# Editing a nanobody against OHCU decarboxylase

The target was 2-oxo-4-hydroxy-4-carboxy-5-ureidoimidazoline (OHCU) decarboxylase.

Target sequence: MTTVEDALEGTTPLAQKVRAGGPYGSTEALVAQMRAVLPELTEEEKVQTLNAHPRIGEDPRRLSTRSLREQGGDTLPELERLNADYEQRFGFRFVVFVNRRPKSEIVEVLRRRLGRSRAEEIDEGLQAIVDIAEDRLRS

Starting nanobody, numbered sequentially along the chain: QVQLQESGGGLVQAGGSLRLSCAASGSISSRNYWTWYRQAPGKQREWVATMNGDGKKAYASSVEGRFTLSRDNAKNTVYLQMNSLKPEDTAVYYCNLEQNLTSYWGQGTQVTVSS

The predicted pose of the binder on its target:
Amino acid sequence: MTTVEDALEGTTPLAQKVRAGGPYGSTEALVAQMRAVLPELTEEEKVQTLNAHPRIGEDPRRLSTRSLREQGGDTLPELERLNADYEQRFGFRFVVFVNRRPKSEIVEVLRRRLGRSRAEEIDEGLQAIVDIAEDRLRS
Amino acid sequence: QVQLQESGGGLVQAGGSLRLSCAASGSISSRNYWTWYRQAPGKQREWVATMNGDGKKAYASSVEGRFTLSRDNAKNTVYLQMNSLKPEDTAVYYCNLEQNLTSYWGQGTQVTVSS
């Protein structure tokens, strides 16, 4: 059985607030509470939550270095460069719910998101964390 | 409210240099993020460089080593020194200030690098 902490990458500020509001009668109720709690986090708590997430290519359930290399000769180096730029720009990890999308599409997502505001990226990353958690809880 | 004005753009030969300025009017908080973006015709807006309120600087890998941020707090102005310019640096450069989760944009300044 996947715990709240397992779904949310450990004992993060998000996981703590969600656990405090339990127990929950269904996965749907748990996920709804995850989304409802996001605005209650401070900026520092949001960033800490984002930084607990594995980097893209480090999570075997999303993308692997081998899979990226097999899909295109230069996709992995470009993804690595853009991810490094993202972390330098924002001070937190890039989080995206891949949902079976092609790796070349993820490169374009990352390129686009590098051009967005810090506030937009905090929100986008937190929504992605919840999407990933929902997927984990249903599998 | 904050208003931003970019300046310093122009036409330059490859290998040349330009210095862009972004001057802010209004109240600037201590927790702020100054960002330069650029956008070439038909392309997505691209992050170039960011400076936070404590002076930490970050650069896109495409410009690192060639572009340098600096700040004059007395004038509420951030500068982007652009050296070793290449034709692919041609774009409209936009200044952005983010503070209190609110984003302020300048109108942009054109930089054109001819070969």
């Amino acid at each position: 059985m996947t715990t709240v902490e397992d779904a949310l990458e450990g004992t993060t500020p998000l996981a703590q607030k969600v656990r405090a509001g339990g127990p929950y009668g269904s996965t749907e109720a748990l996920v709804a509470q995850m989304r409802a709690v996001l605005p209650e986090l401070t900026e520092e708590e949001k960033v800490q939550t984002l930084n607990a997430h594995p980097r893209i290519g480090e999570d075997p359930r999303r993308l692997s270095t081998r899979s990226l290399r097999e899909q295109g000769g230069d996709t992995l180096p470009e993804l690595e460069r853009l991810n490094a730029d993202y972390e330098q720009r924002f001070g937190f990890r890039f989080v995206v719910f891949v949902n079976r999308r092609p790796k070349s599409e993820i490169v374009e997502v990352l390129r686009r998101r590098l051009g967005r505001s810090r506030a937009e990226e905090i929100d986008e990353g937190l929504q992605a964390i919840v999407d990933i958690a929902e997927d984990r809880l249903r599998s | 409210q904050v208003q931003l004005q970019e300046s310093g753009g122009g036409l330059v030969q490859a290998g040349g240099s330009l210095r862009l300025s972004c001057a802010a009017s209004g109240s600037i908080s201590s927790r702020n993020y100054w960002t330069w973006y650029r956008q070439a015709p038909g392309k997505q807006r691209e992050w170039v460089a960011t400076m936070n309120g404590d002076g930490k600087k970050a650069y896109a890998s495409s410009v690192e080593g060639r572009f340098t941020l600096s700040r004059d707090n007395a004038k509420n102005t951030v500068y982007l020194q652009m050296n070793s310019l290449k034709p692919e640096d041609t774009a409209v450069y936009y200044c952005n200030l983010e503070q209190n989760l609110t984003s302020y944009w300048g109108q942009g300044t054109q930089v054109t690098v001819s070969s």

All structures and binding effects here were computed, and none was measured in an experiment.

## 1. Arg31 to His, Glu98 to Tyr

The first mutant combined Arg31 to His in the nanobody's CDR1 loop with Glu98 to Tyr in CDR3, and was predicted to diminish binding. Arg31 had formed a salt bridge with target Glu43, while Glu98 had hydrogen-bonded to the target backbone at Arg118 and Ala119. The mutant could not be placed reliably, and either lost charge may have mattered. The starting design remained the parent.

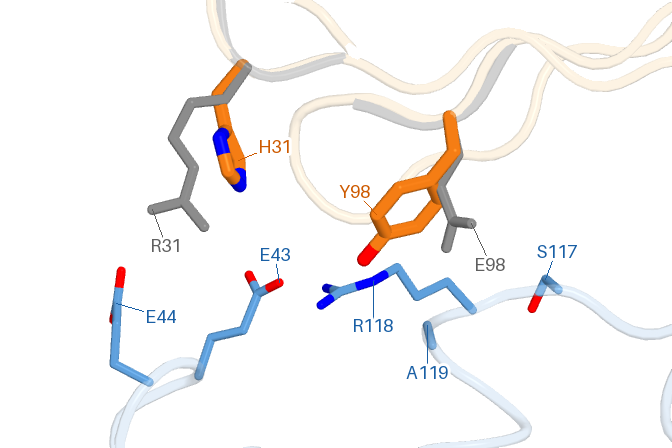
Arg31 to His and Glu98 to Tyr overlaid on the parent's pose near target Glu43 and Arg118, with old side chains gray, new ones orange and target residues blue. Dashes in these pictures mark polar contacts in a single prediction; a bond that most other predictions lack is treated as absent in the text.

## 2. Tyr33 to Phe, Ala58 to Asn

With Tyr33 to Phe in CDR1 and Ala58 to Asn in CDR2, the modelled interface improved. Both positions kept their partners, 33 against target Arg118 and 58 against target Gln88. Elsewhere, target Arg89 lost its packing with binder Tyr37 but gained contact with Thr35 and a salt bridge to Glu98, and binder Leu101 reached target Glu43. Neither edit could be credited alone, and both were carried forward.

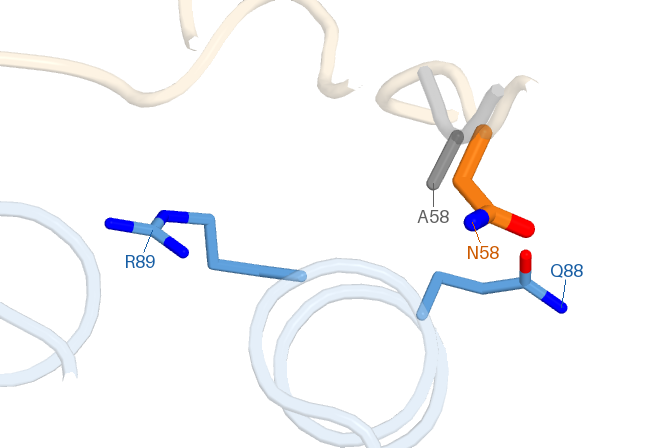
Ala58 to Asn beside target Gln88 and Arg89.

## 3. Glu98 to Asp

Shortening Glu98 to Asp was predicted to boost binding. Asp kept the salt bridge to target Arg89, along with the packing and backbone hydrogen bond at target Arg118. Binder Thr35 gained a hydrogen bond to Arg89, although Ser61 let go of target Arg81 and the bond from its own backbone to target Asp85. The shorter acid may have fitted better around Arg89. This mutant became the parent.

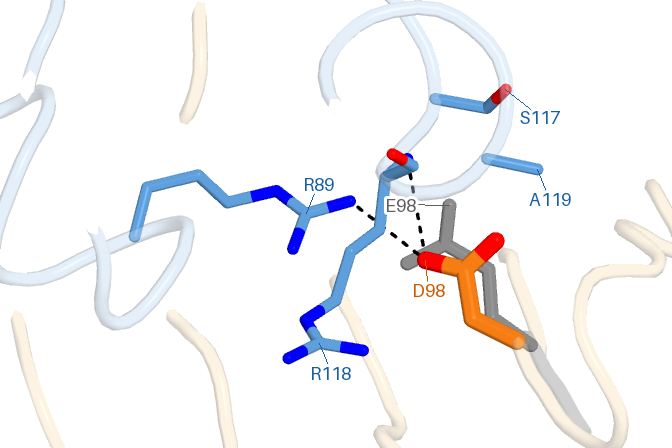
Glu98 to Asp with target Arg89, Ser117 and Arg118.

## 4. Leu101 to Tyr

Leu101 to Tyr, in CDR3, brought a large predicted loss. Leucine had rested against target Glu43, and the mutant had no dependable binding pose. The larger ring may have been hard to accommodate in this parent, which was retained.

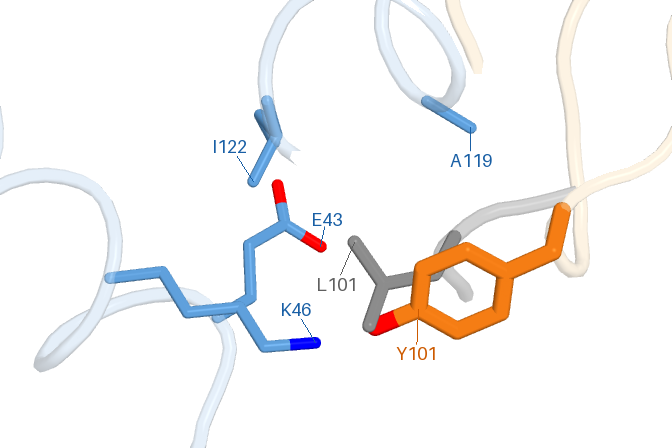
Leu101 to Tyr near target Glu43, Lys46, Ala119 and Ile122.

## 5. Asn32 to Pro, Phe33 to Ile, Leu101 to Tyr

When the CDR1 edits Asn32 to Pro and Phe33 to Ile joined Leu101 to Tyr, the modelled interface deteriorated sharply. Asn32 had made no consistent contact, but Phe33 and Leu101 had leaned on target Arg118 and Glu43, respectively. The mutant's position was too uncertain to show what replaced that packing.

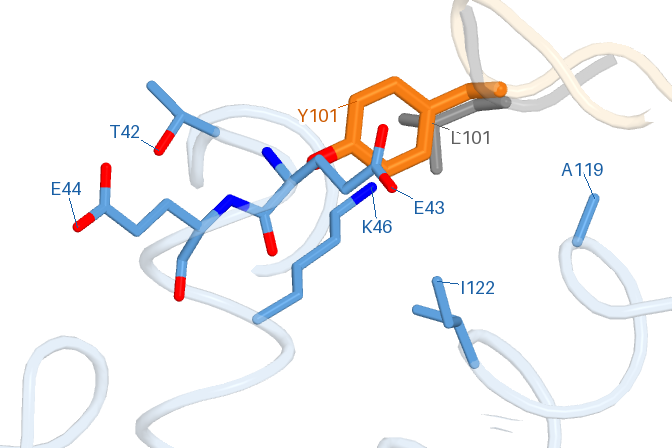
Leu101 to Tyr overlaid on the parent's pose near target Glu43, Lys46 and Ile122.

## 6. Lys57 to Ile, Leu101 to Tyr

Pairing Lys57 to Ile in CDR2 with Leu101 to Tyr was predicted to diminish binding greatly. Lys57 had no regular partner on the target, and no trustworthy pose emerged. Given mutant 4, the tyrosine could have been enough to cause the loss.

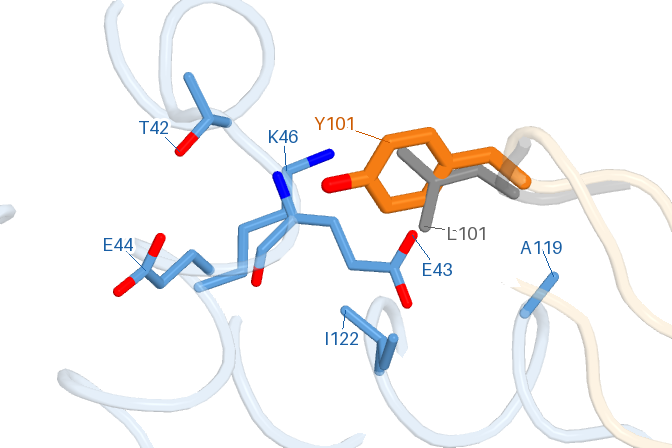
Leu101 to Tyr superimposed on the parent's pose beside target Glu43 and Ala119.

## 7. Thr35 to Ile

Changing Thr35 to Ile in CDR1 produced a steep predicted loss. Isoleucine still lay against target Arg89 but lacked the hydroxyl to hydrogen-bond with it. Binder Asp98 also lost its salt bridge to Arg89 and its packing on target Arg118, and Asn58 lost a hydrogen bond to the target's Gln88 backbone. New contacts from binder Ser61 and Leu101 did not compensate, suggesting that threonine helped organize the polar network around Arg89.

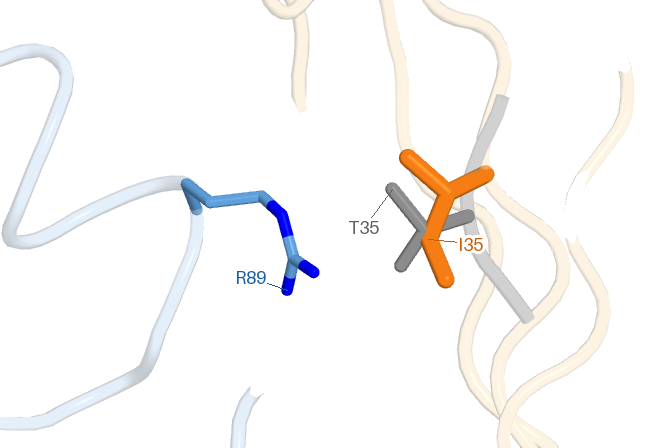
Thr35 to Ile next to target Arg89.

## 8. Phe33 to Ile

With Phe33 to Ile alone, the modelled interface deteriorated severely. Both side chains touched target Arg118, so the contacts did not explain the result. One possibility is that a flat aromatic ring lay along the arginine better than a branched side chain could.

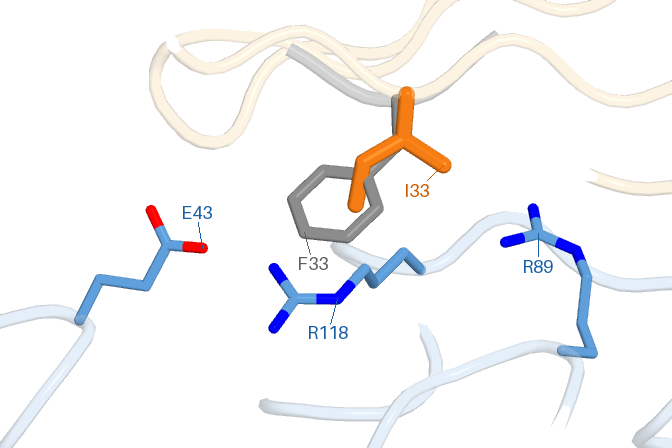
Phe33 to Ile with target Glu43, Arg89 and Arg118.

## 9. Thr50 to Gly

Thr50 to Gly, in CDR2, was predicted to diminish binding substantially. Threonine had pressed against target Arg89, whereas glycine made no lasting contact. Framework Trp47 also slipped off target Gln88, though binder Tyr37 picked up target Arg116. Removing the side chain probably left Arg89 less well supported.

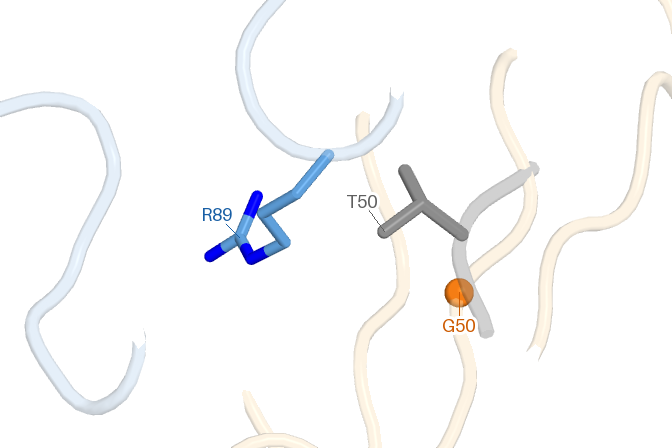
Thr50 to Gly beside target Arg89.

## 10. Asn32 to Pro, Asn52 to Phe, Leu101 to Tyr

Together, Asn32 to Pro, Asn52 to Phe in CDR2 and Leu101 to Tyr gave a large predicted loss. Neither asparagine had steadily engaged the target, so only position 101 had an established contact at stake. Without a reliable pose, the three effects could not be separated.

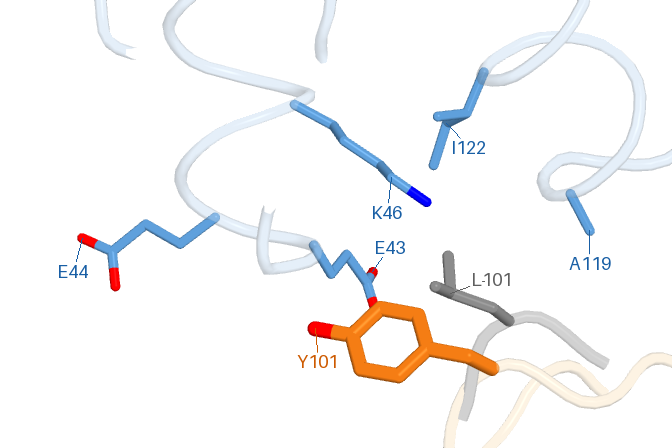
Leu101 to Tyr laid over the parent's pose near target Glu43, Lys46 and Ala119.

## 11. Phe33 to Tyr, Asn58 to Thr, Asp98 to Trp

After Phe33 to Tyr, Asn58 to Thr and Asp98 to Trp, the modelled interface deteriorated badly. The nanobody's placement became uncertain. Trp98 was a plausible cause, since it put a bulky neutral ring where a small acid had paired with target Arg89, but it was not tested alone.

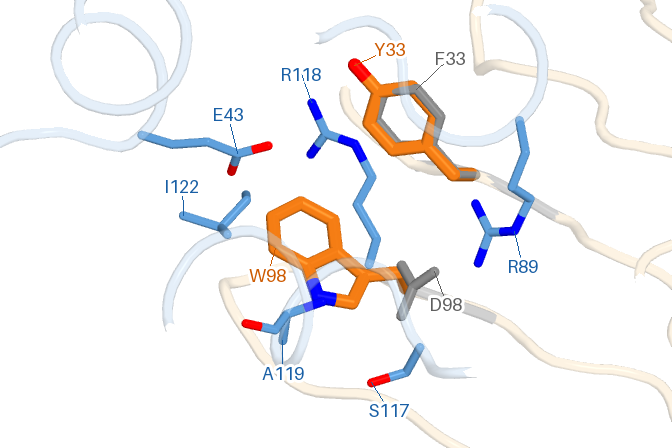
Asp98 to Trp and Phe33 to Tyr overlaid on the parent's pose near target Arg89 and Arg118.

## 12. Asn58 to Thr

By itself, Asn58 to Thr left predicted binding essentially unchanged. Threonine, also small and polar, preserved the packing against target Gln88 and the hydrogen bond to its backbone. That pointed toward the other edits as the source of mutant 11's loss. The parent kept Asn58.

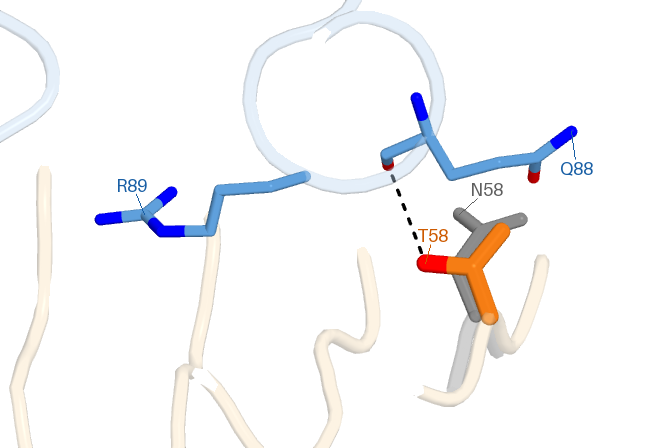
Asn58 to Thr beside target Gln88 and Arg89.

## 13. Leu101 to His

Leu101 to His was predicted to diminish binding sharply. The mutant found no convincing pose. A more polar ring may have been a poor substitute for leucine's packing against target Glu43 in this parent.

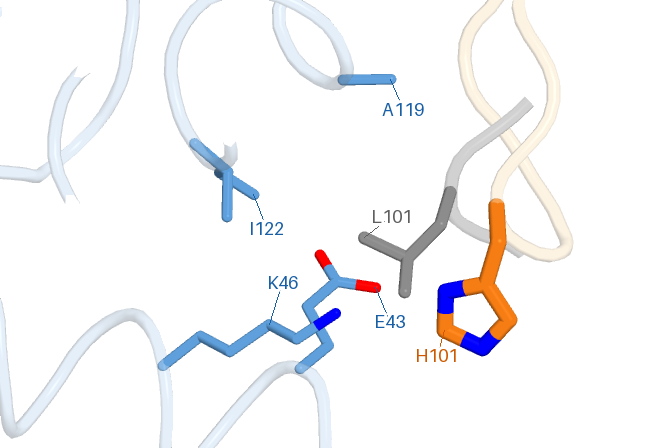
Leu101 to His overlaid on the parent's pose near target Glu43, Lys46 and Ile122.

## 14. Phe33 to Ile, Leu101 to Tyr

Combining Phe33 to Ile with Leu101 to Tyr led to a heavy predicted loss. Each edit had been unfavorable alone, and neither rescued the other. With the side chains facing target Arg118 and Glu43 both replaced, the complex could not be modelled with confidence.

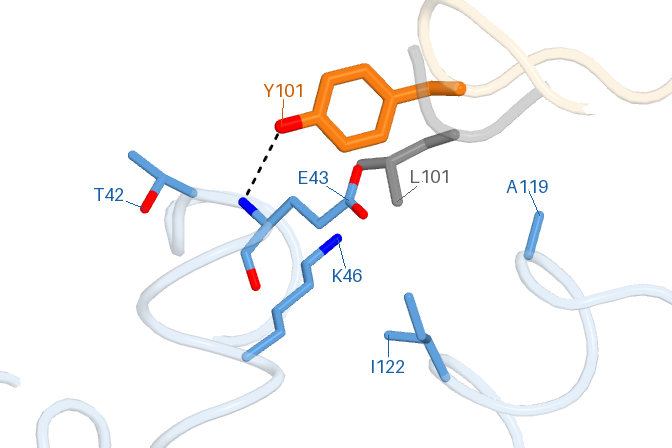
Leu101 to Tyr with target Thr42, Glu43, Lys46 and Ile122.

## 15. Asn96 to Leu, Ser103 to Leu

The CDR3 edits Asn96 to Leu and Ser103 to Leu made the modelled interface deteriorate greatly. Asn96 had only grazed target Arg89 and Ser117, and Ser103 had brushed Ser117. No reliable pose remained, but larger, greasy side chains may have suited these polar surroundings poorly.

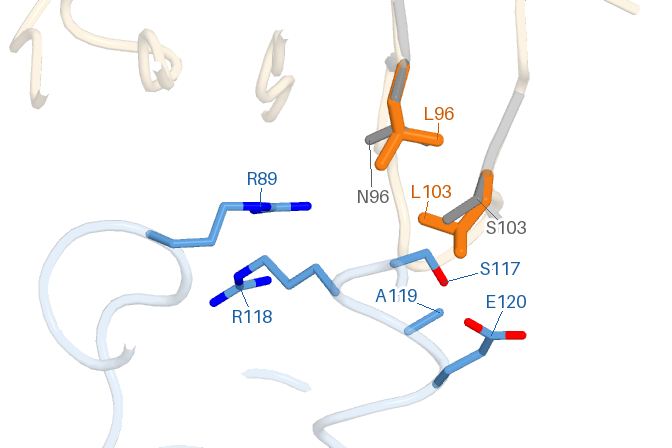
Asn96 to Leu and Ser103 to Leu superimposed on the parent's pose near target Arg89 and Ser117.

## 16. Phe33 to Tyr, Asp98 to Asn, Ser103 to Tyr

A mutant carrying Phe33 to Tyr, Asp98 to Asn and Ser103 to Tyr showed a large predicted loss. Asparagine matched aspartate in size but lacked the charge for a salt bridge with target Arg89. That offered a reasonable explanation, though the companion edits and an unresolved pose left it unproven.

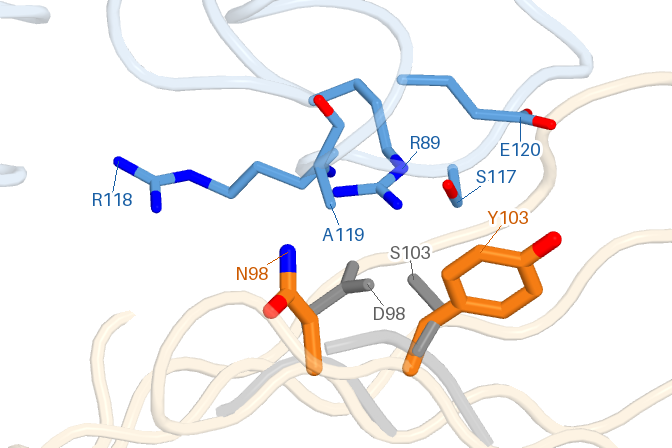
Asp98 to Asn and Ser103 to Tyr overlaid on the parent's pose near target Arg89, Ser117 and Arg118.

## 17. Leu101 to Ser

Leu101 to Ser was predicted to diminish binding by a wide margin. Serine was perhaps too short to replace leucine against target Glu43, although the mutant could not be positioned well enough to tell. Mutant 3 remained the parent.

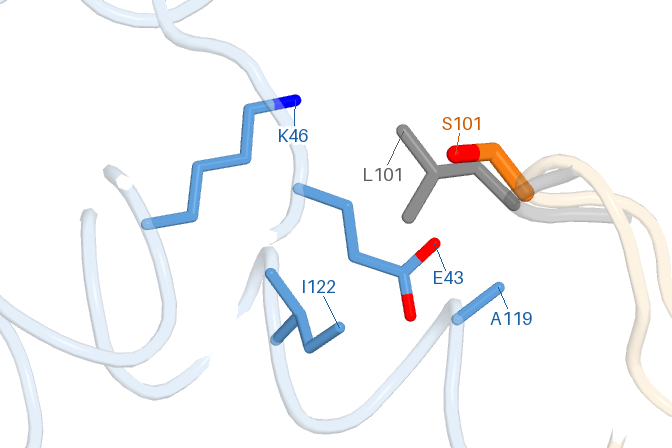
Leu101 to Ser laid over the parent's pose beside target Glu43 and Ala119.

## 18. Arg31 to Lys, Asn32 to Pro, Leu101 to Tyr

With Arg31 to Lys, Asn32 to Pro and Leu101 to Tyr, the modelled interface improved. Where leucine had packed only against target Glu43, Tyr101 nestled among Glu43, Lys46, Ala119 and Ile122 and hydrogen-bonded to Lys46 and Asp123. Binder Phe33 also reached target Phe90, while Asn58 lost its bond to the target's Gln88 backbone.

Positions 31 and 32 made no stable target contact before or after, so they may have helped the tyrosine indirectly by reshaping CDR1. Pro32 had accompanied Tyr101 in the losses of mutants 5 and 10, but alongside other edits, and Lys31 was never tested alone. The predicted gain therefore belonged to the combination, and all three edits were kept.

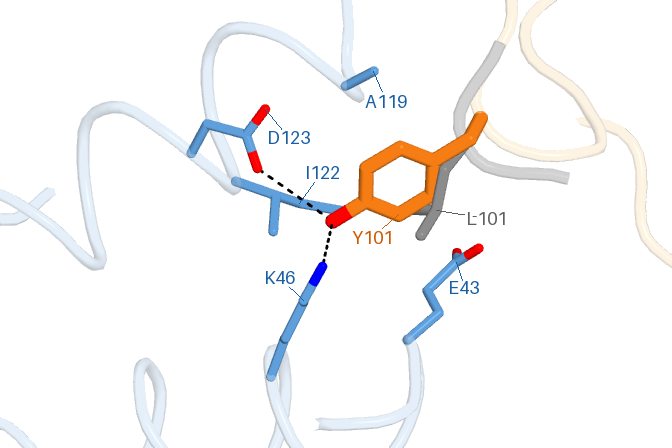
Leu101 to Tyr among target Glu43, Lys46, Ala119, Ile122 and Asp123.

## What this target wants from a binder

Mutant 18 was the best design, carrying Lys31, Pro32, Phe33, Asn58, Asp98 and Tyr101. It showed a large predicted gain over the start, with moderate confidence in its modelled interface.

Final sequence: QVQLQESGGGLVQAGGSLRLSCAASGSISSKPFWTWYRQAPGKQREWVATMNGDGKKNYASSVEGRFTLSRDNAKNTVYLQMNSLKPEDTAVYYCNLDQNYTSYWGQGTQVTVSS

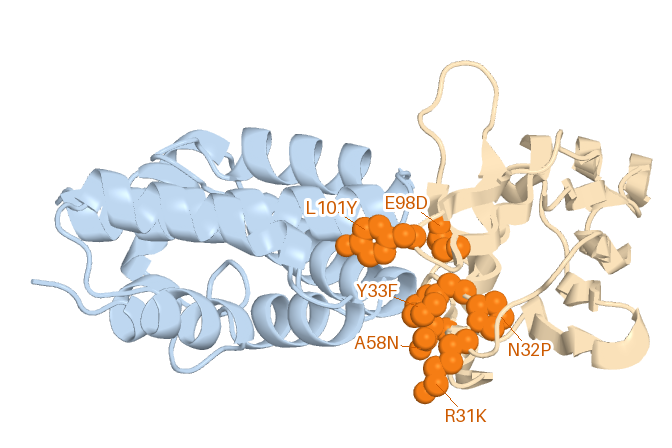
The final complex, with the target pale blue, the nanobody pale orange and side chains that differ from the start as orange spheres.

Above all, the predictions favored a snug, polar setting for target Arg89. The binder supplied a short acid at 98, a hydroxyl at 35, packing from Thr50 and hydrogen bonds from Tyr37 and Asn96. Its unedited framework extended the interface, with Trp47 against target Asp85, Gln88, Arg89 and Leu114, and Arg45 bonded to the target's Gly115 backbone.

They also favored an aromatic ring at binder position 33, against target Arg118 and Phe90, and accepted either Asn or Thr at 58. At 101, tyrosine offered both packing and hydrogen bonds, but was favored only together with Lys31 and Pro32. Otherwise leucine did better than every replacement tried.

The models argued against isoleucine at 33 or 35, glycine at 50, and histidine or serine at 101. Less directly, because the evidence came from combined edits, they also discouraged removing the charge at 98 or adding bulk at 96 and 103.